# A minibinder against a RelE/ParE family toxin

The target was a type II toxin-antitoxin system RelE/ParE family toxin from Enterobacteriaceae: MDSKKIVIEYTRTAKETLRTIASFLQITGGDLKIISDTLAVFESKAREFPLGSQICPELLNLGCAKYRECNTEQGYRVIYSVDNNLLTVHAVLAQRQDIKQLLFKRLIQ

The starting design was a 63-residue minibinder: VSPIRRAARAFVRTLSPEERRQVRRRARRNRRAFRALRRRVRRSGDSVFQQLFLRVFEILLED

Co-folded model of the target and the binder:
């Protein structure tokens, strides 16, 4: 029986969050390789176990049970959902970043 | 009621009265841009965060 092949897509918002992280790392002298390492770890794990990550607690508390988070050792959270063989990345955030605070901050900017 | 709309209402309930005022003030200041965003998101969709963002503005503006 053939397993479905996972297709990974990044939303425009997810790409924006990655660019924000890259800009912050450049300004603070951080290592940009952290971004590529995070994505490599995430994509490897997601292709093997697409439903293996916990439901994102902040989104679950808001009543959204379809969104998972992968926490990488590099200190980032990859927020994603899976629909059949399509895995959609919605955002990449720092692990300590509070999603509710992030949403509020964007609403008042 | 969609799950995203329900989630947006739940998020609004976590905001203080002052926080709601700040969001409304921003939304009123940028009303034209918000209407353009609403049209685009309805047409193409995007991340759950963009969808939540739109719904919170709709709830607090009641437009």
């Amino acid at each position: 029986m053939d397993s479905k092949k996972i297709v990974i897509e990044y939303t425009r918002t997810a790409k924006e969050t990655l660019r924000t992280i890259a800009s912050f790392l450049q300004i603070t002298g951080g290592d940009l390789k952290i971004i590529s390492d995070t994505l490599a770890v995430f994509e490897s794990k997601a292709r093997e176990f697409p439903l293996g990550s916990q439901i994102c607690p902040e989104l679950l508390n808001l009543g959204c049970a379809k969104y998972r988070e992968c926490n990488t050792e590099q200190g980032y959270r990859v927020i994603y959902s899976v629909d059949n063989n399509l895995l959609t990345v919605h955002a990449v955030l720092a692990q300590r970043q509070d999603i509710k605070q992030l949403l509020f901050k964007r609403l008042i900017q | 009621v969609s799950p995203i709309r329900r989630a947006a209402r739940a998020f609004v309930r976590t905001l203080s009265p002052e926080e709601r005022r700040q969001v409304r003030r921003r939304a009123r200041r940028n009303r034209r841009a918000f209407r353009a965003l609403r049209r685009r998101v309805r047409r193409s969709g995007d991340s759950v965060f963009q969808q939540l963002f739109l719904r919170v503005f709709e709830i607090l503006l009641e437009d």

The site combined the target's helical residues Leu59, Leu62 and much of the stretch from Ile99 to Phe104 with the strand residues Tyr67, Ile79, His90 and Ala91. Thr11, Arg12 and Thr13 formed a polar patch, and a loop ran from Gly63 to Lys66.

Every structure and binding effect described here came from prediction, with none measured. Each variant was built from, and compared with, the best design so far, called the incumbent. Binder residues are spelled out in full, while the target's carry three-letter names.

## The hydrophobic face and its margins

The first variant changed phenylalanine 11 to leucine and phenylalanine 49 to isoleucine. The former, in helix 1, had touched the target's Leu62, Lys100, Leu103, Phe104 and Leu107; the latter, in helix 4, had touched Leu59, Ile79, His90, Ala91 and Ile99. The modelled interface deteriorated sharply, and the binder could not be placed reliably. Shrinking both side chains may have removed too much nonpolar contact.

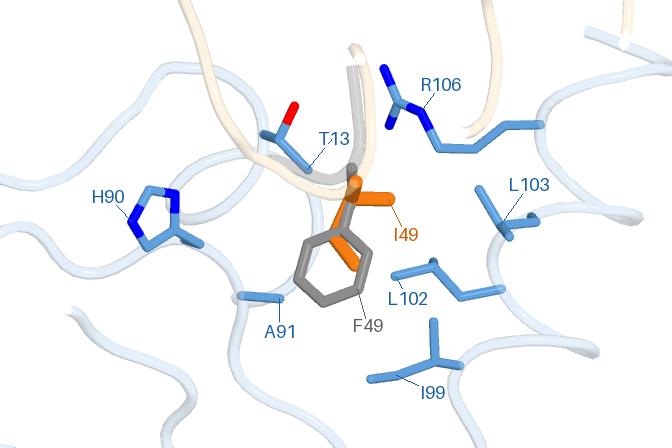
Phenylalanine 49 to isoleucine near His90, Ala91 and Ile99, with the old side chain gray, the new one orange and target residues blue. In every panel, a dashed line is a polar contact in that particular model; the text follows the consensus of the predictions, so the two can differ.

Next came proline 3 to leucine, isoleucine 4 to valine and aspartate 46 to threonine. The first two residues had grazed Cys64, the isoleucine also Tyr67, while the loop aspartate had hydrogen-bonded to Thr13. The swaps were predicted to impair binding severely. No dependable arrangement emerged, although disturbing the loop's hydrogen bond was one possible cause.

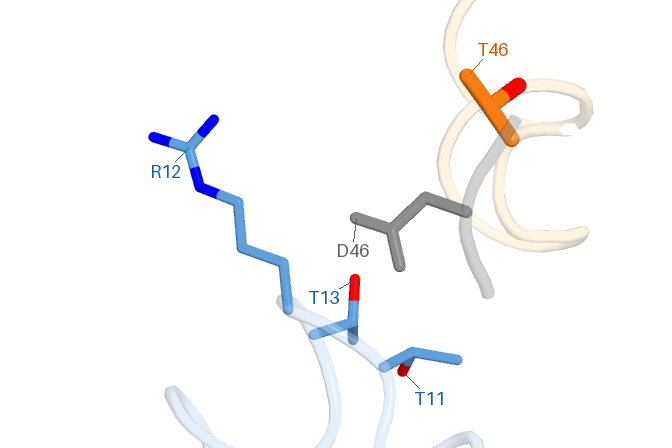
Aspartate 46 to threonine beside the target's Thr11, Arg12 and Thr13.

Another variant combined phenylalanine 11 to arginine, glutamate 19 to glutamine and phenylalanine 57 to leucine. Position 11 had lain among the target's leucines, position 19 against Phe104 and position 57 against Leu107. The modelled interface deteriorated greatly, leaving the binder's position uncertain. An arginine among nonpolar groups and near Lys100 was plausibly costly.

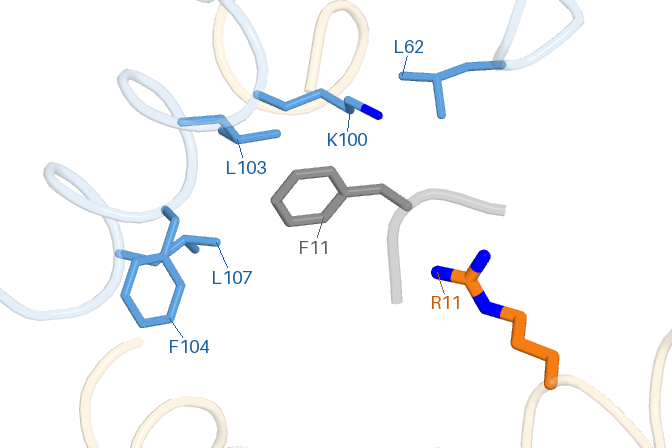
Phenylalanine 11 to arginine, overlaid on the earlier design's pose, with Leu62, Lys100, Leu103, Phe104 and Leu107.

Isoleucine 4 to tyrosine was paired with arginine 40 to glutamate. The isoleucine had brushed Cys64 and Tyr67, and the arginine, in helix 3, had sat near the like-charged Arg12. This pair was predicted to impair binding. The tyrosine hydrogen-bonded to Tyr67 and the glutamate formed a salt bridge with Arg12, but alanine 10 left Leu62 and arginine 26 lost its bonds to the backbone of Arg106 and Leu107. The local gains may have come with a less favorable overall fit.

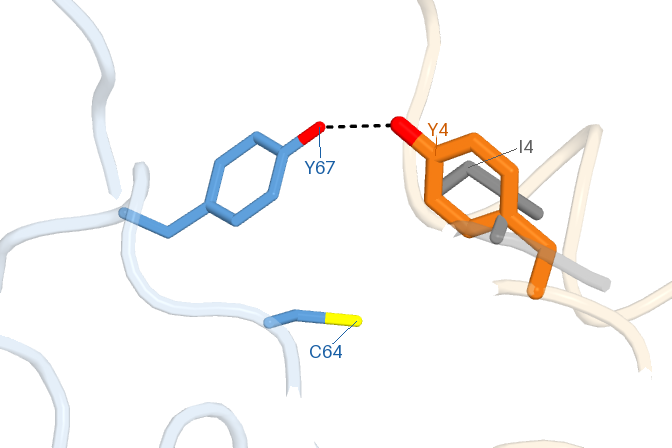
Isoleucine 4 to tyrosine beside the target's Cys64 and Tyr67.

Alanine 7 to glutamine and phenylalanine 57 to glutamine replaced residues that had rested on Leu62 and Leu107, respectively. The modelled interface deteriorated, and no trustworthy placement was found. Both swaps offered a polar amide to a leucine, whose side chain could not hydrogen-bond with it.

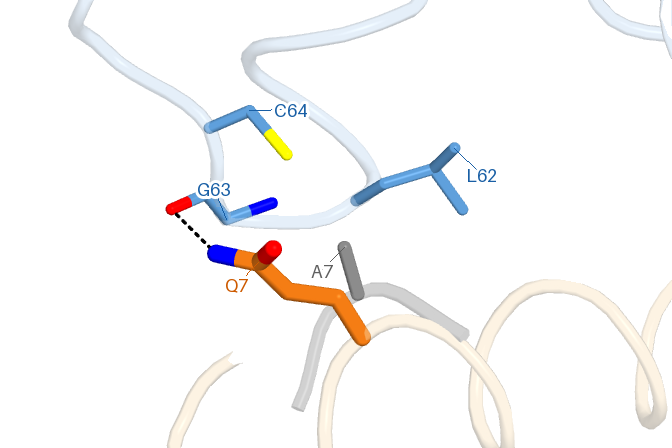
Alanine 7 to glutamine near the target's Leu62, Gly63 and Cys64.

## The start of helix 4 and the Leu107 edge

Serine 47 to aspartate, valine 48 to proline and phenylalanine 57 to aspartate were tried together. The loop serine had touched Thr11, Thr13 and His90 and hydrogen-bonded to Thr13. The valine had packed against Tyr67 and His90, bonding to the latter through its backbone, and the phenylalanine had met Leu107. Binding was predicted to be heavily impaired, with no clear docking position. Proline's lack of a backbone NH and the new charge beside a leucine were both reasonable suspects.

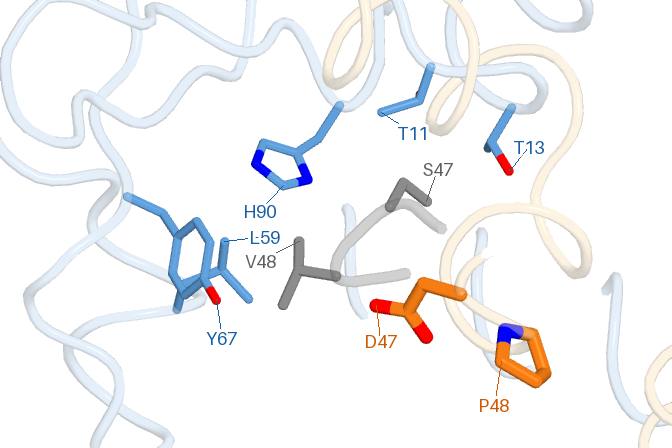
Serine 47 to aspartate and valine 48 to proline, overlaid on the earlier pose, with Thr11, Thr13, Tyr67 and His90.

The following variant carried isoleucine 4 to leucine, arginine 26 to asparagine and valine 56 to tryptophan. The isoleucine had skimmed Cys64 and Tyr67, and the valine had touched Leu107. From helix 2, the arginine had bonded to the backbone of Arg106, Leu107 and Gln109. The modelled interface deteriorated markedly, and the geometry was unresolved. Tryptophan may have crowded Leu107, while asparagine probably reached little of the target.

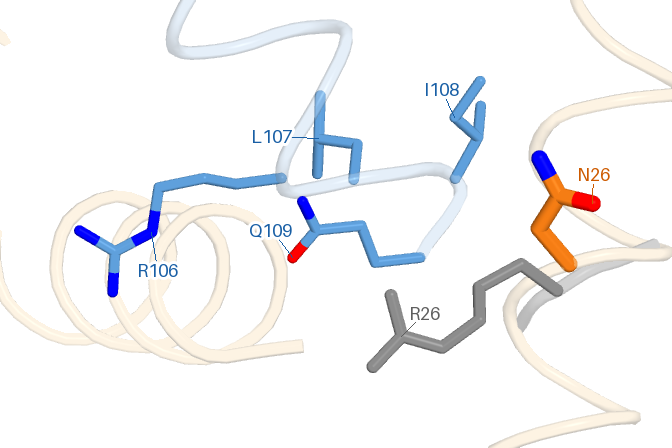
Arginine 26 to asparagine, overlaid on the earlier pose, with Arg106, Leu107, Ile108 and Gln109.

Leucine 15 to histidine accompanied valine 48 to tryptophan and phenylalanine 53 to leucine. The leucine had contacted Phe104, the valine Tyr67 and His90, and the phenylalanine Leu103, Arg106 and Leu107. A large impairment of binding was predicted, without a credible model of the complex. Tryptophan may have been too bulky beside His90, though the other swaps could also have weakened packing.

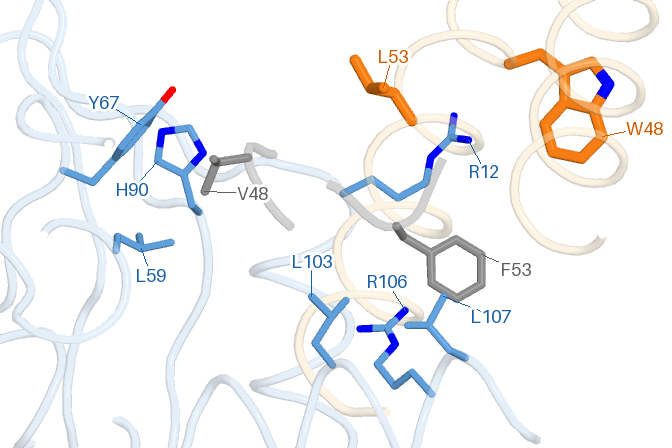
Phenylalanine 53 to leucine and valine 48 to tryptophan, overlaid on the earlier pose, with Tyr67, His90, Leu103 and Leu107.

Phenylalanine 11 to leucine returned, now with arginine 26 to tyrosine and serine 47 to aspartate. The old residues had supplied, respectively, broad packing around Leu103, backbone bonds around Leu107 and a hydrogen bond to Thr13. The modelled interface improved, and this variant became the incumbent.

Aspartate 47 bonded to both the side chain and backbone of Thr13, while aspartate 46 lost its bond there. Tyrosine 26 lay on Leu107, leucine 11 only grazed Leu62 and Ile99, and glutamate 19 gained a salt bridge with Lys100. A carboxylate suited the hydrogen-bond donors around Thr13, but no single swap could take the credit. Leucine 11 and aspartate 47 were evidently tolerable here, which cast suspicion on their companions in earlier variants.

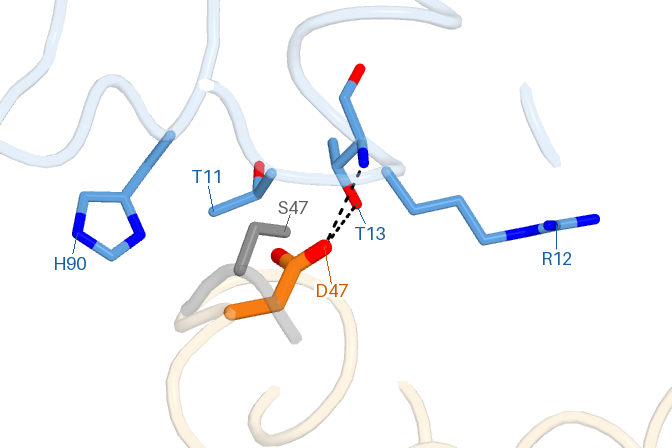
Serine 47 to aspartate with the target's Thr11, Arg12, Thr13 and His90.

## The polar rims around Arg12 and Gly63

Valine 48 to threonine was combined with glutamine 50 to leucine. The valine had lain against Tyr67 and His90, whereas the glutamine had only brushed Arg12, Thr13 and Arg106. The modelled interface deteriorated steeply, and the binder found no reliable position. Since threonine matches valine in size, polarity was a likelier problem than bulk; leucine may also have suited its charged surroundings poorly.

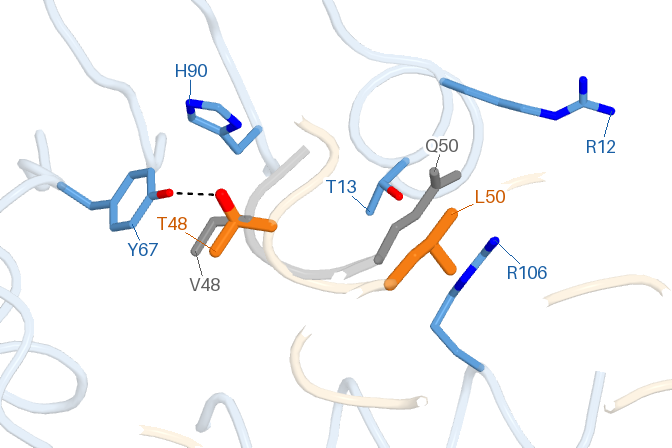
Valine 48 to threonine and glutamine 50 to leucine, with Arg12, Thr13, Tyr67, His90 and Arg106.

Proline 3 to glutamate and glutamine 50 to alanine altered two residues in light contact, the first with Gly63 and Cys64, the second with Arg12, Thr13 and Arg106. They were predicted to improve binding, and both were kept. Glutamate 3 packed against Gly63 and Cys64 and hydrogen-bonded to the backbone of Ala65. Alanine 50 made little contact, and phenylalanine 53 gained Ile99. The glutamate's hold on the target's loop was a plausible source of the gain.

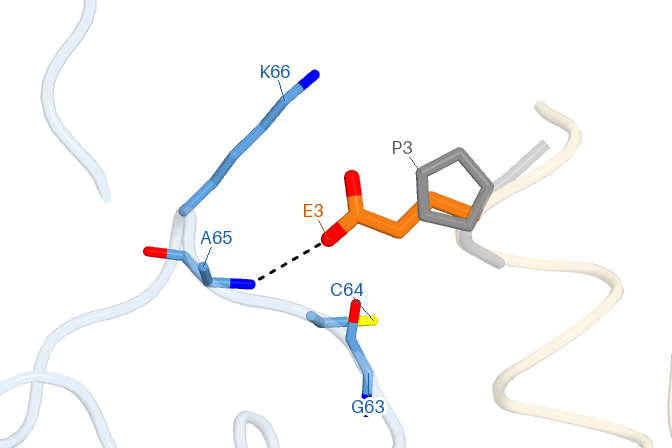
Proline 3 to glutamate beside the target's Gly63, Cys64, Ala65 and Lys66.

Valine 48 to alanine came with alanine 50 to glutamate. The valine had contacted Tyr67 and His90, and the alanine had scarcely reached Thr13 and Arg106. The modelled interface improved, making this the new incumbent. Alanine 48 retained the valine's packing partners and backbone bond to His90, while glutamate 50 formed a salt bridge with Arg12. Arginine 6 also gained a bond to the backbone of Gly63, though phenylalanine 49 left Leu59. Charge pairing and a closer fit may both have contributed.

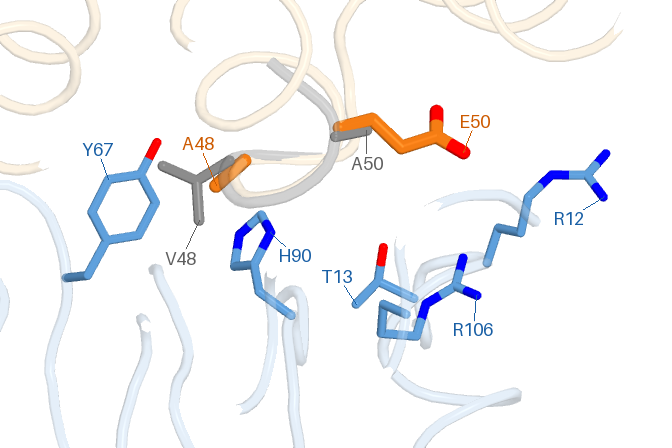
Valine 48 to alanine and alanine 50 to glutamate, with Arg12, Tyr67 and His90.

## The pocket beside His90 and its neighbors

Arginine 6 to tyrosine, phenylalanine 49 to leucine and glutamate 50 to leucine formed the next variant. The arginine had bonded to Gly63 and the glutamate to Arg12, while the ring had touched Thr13, Ile79, His90, Ala91, Ile99 and Leu102. The swaps were predicted to impair binding greatly, and no convincing complex resulted. Losing the salt bridge while shrinking the pocket residue could have explained this.

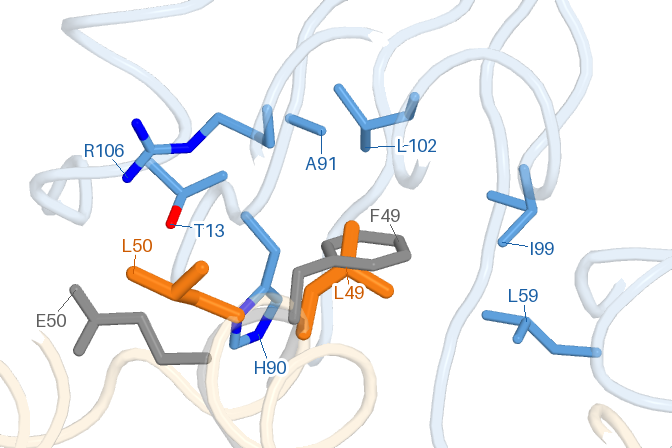
Phenylalanine 49 to leucine and glutamate 50 to leucine, with Thr13, His90, Ala91, Ile99 and Leu102.

Alanine 48 to proline and phenylalanine 49 to isoleucine changed the residue bonded to His90 and its neighbor in the pocket. The modelled interface deteriorated sharply. Proline still touched Tyr67 and His90 but lost the backbone bond, and isoleucine no longer reached Ile79, Ala91 or Ile99. The bonds from arginine 6 to Gly63 and aspartate 47 to Thr11 also disappeared, suggesting that the disturbance had spread.

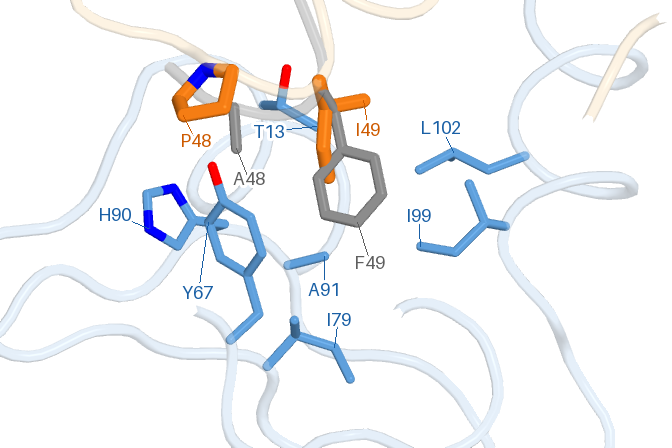
Phenylalanine 49 to isoleucine and alanine 48 to proline, with Tyr67, Ile79, His90, Ala91 and Ile99.

Another variant introduced glutamate 3 to lysine, alanine 48 to lysine and phenylalanine 53 to lysine. The glutamate had engaged Cys64, Ala65 and Lys66, the alanine Tyr67 and His90, and the phenylalanine Ile99, Leu102 and Leu103. Severely impaired binding was predicted, with the placement in doubt. The lysines probably suited neither the nonpolar contacts nor the neighborhood of Lys66.

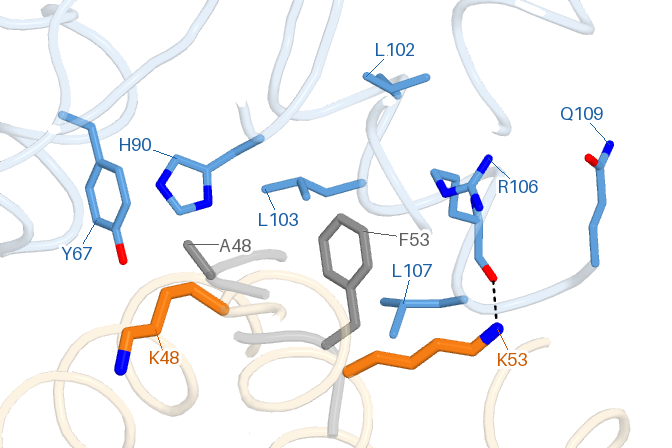
Phenylalanine 53 to lysine and alanine 48 to lysine, with Tyr67, His90, Leu102 and Leu103.

Isoleucine 4 to methionine joined arginine 6 to tyrosine and aspartate 47 to tryptophan. The isoleucine had touched Tyr67, the arginine had bonded to Gly63, and the aspartate had hydrogen-bonded to Thr11, Thr13 and the backbone of Arg12 and Thr13. The modelled interface deteriorated drastically, yielding no dependable structure. Tryptophan could not accept those hydrogen bonds, which likely contributed.

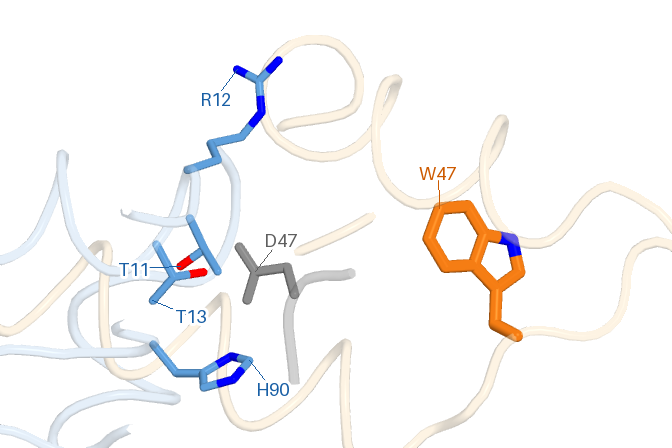
Aspartate 47 to tryptophan, overlaid on the earlier pose, with Thr11, Arg12, Thr13 and His90.

Phenylalanine 49 to isoleucine was then paired with glutamate 50 to alanine, replacing the pocket ring and the salt-bridge partner of Arg12. The pair was predicted to impair binding substantially. Isoleucine kept Thr13, His90 and Ile99 but missed Ile79, Ala91 and Leu102, and alanine only grazed Thr13. The bonds to Gly63 and Thr11 were lost again. Because an earlier incumbent had carried alanine 50, an underfilled pocket seemed the likelier main cause.

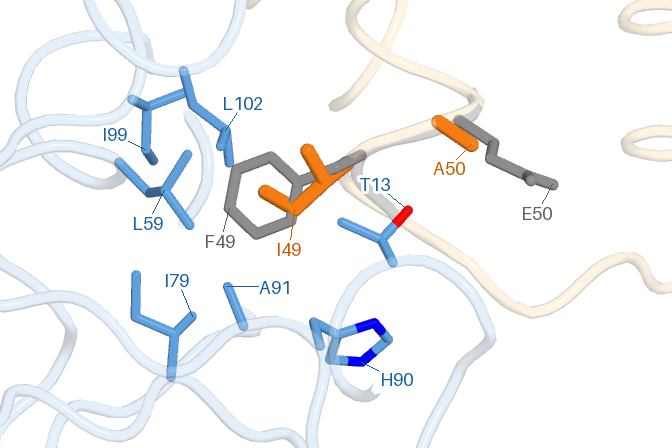
Phenylalanine 49 to isoleucine and glutamate 50 to alanine, with Thr13, Ile79, His90, Ala91, Ile99 and Leu102.

## The whole interface

The best design carried glutamate 3, leucine 11, tyrosine 26, aspartate 47, alanine 48 and glutamate 50. Its interface was modelled with confidence and was predicted to be far better than that of the starting design.

Its sequence was: VSEIRRAARALVRTLSPEERRQVRRYARRNRRAFRALRRRVRRSGDDAFEQLFLRVFEILLED

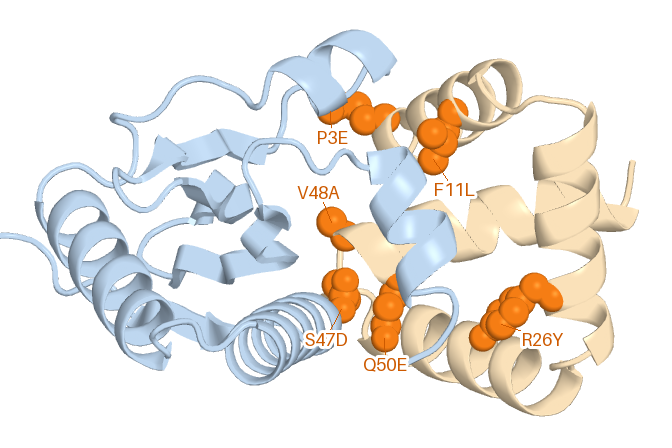
The final complex, with the target pale blue, the binder pale orange and side chains that differ from the start as orange spheres.

The predictions favored an interface centered on binder positions 47 to 50: aspartate for the donors of Thr11 to Thr13, a small nonpolar residue with its backbone free to bond to His90, phenylalanine reaching Ile79 and Ala91, and glutamate facing Arg12. Around this core, they favored glutamate 3 and arginine 6 against the Gly63 loop, glutamate 19 beside Lys100, and nonpolar or aromatic side chains at 7, 11, 15, 26, 53 and 57 against the target's hydrophobic face.

They disfavored variants with a smaller aliphatic residue at 49, with proline, polarity or bulk at 48, with tryptophan at 47, or with polar groups against the target's leucines. Since swaps always came in groups, each of these preferences remained an inference.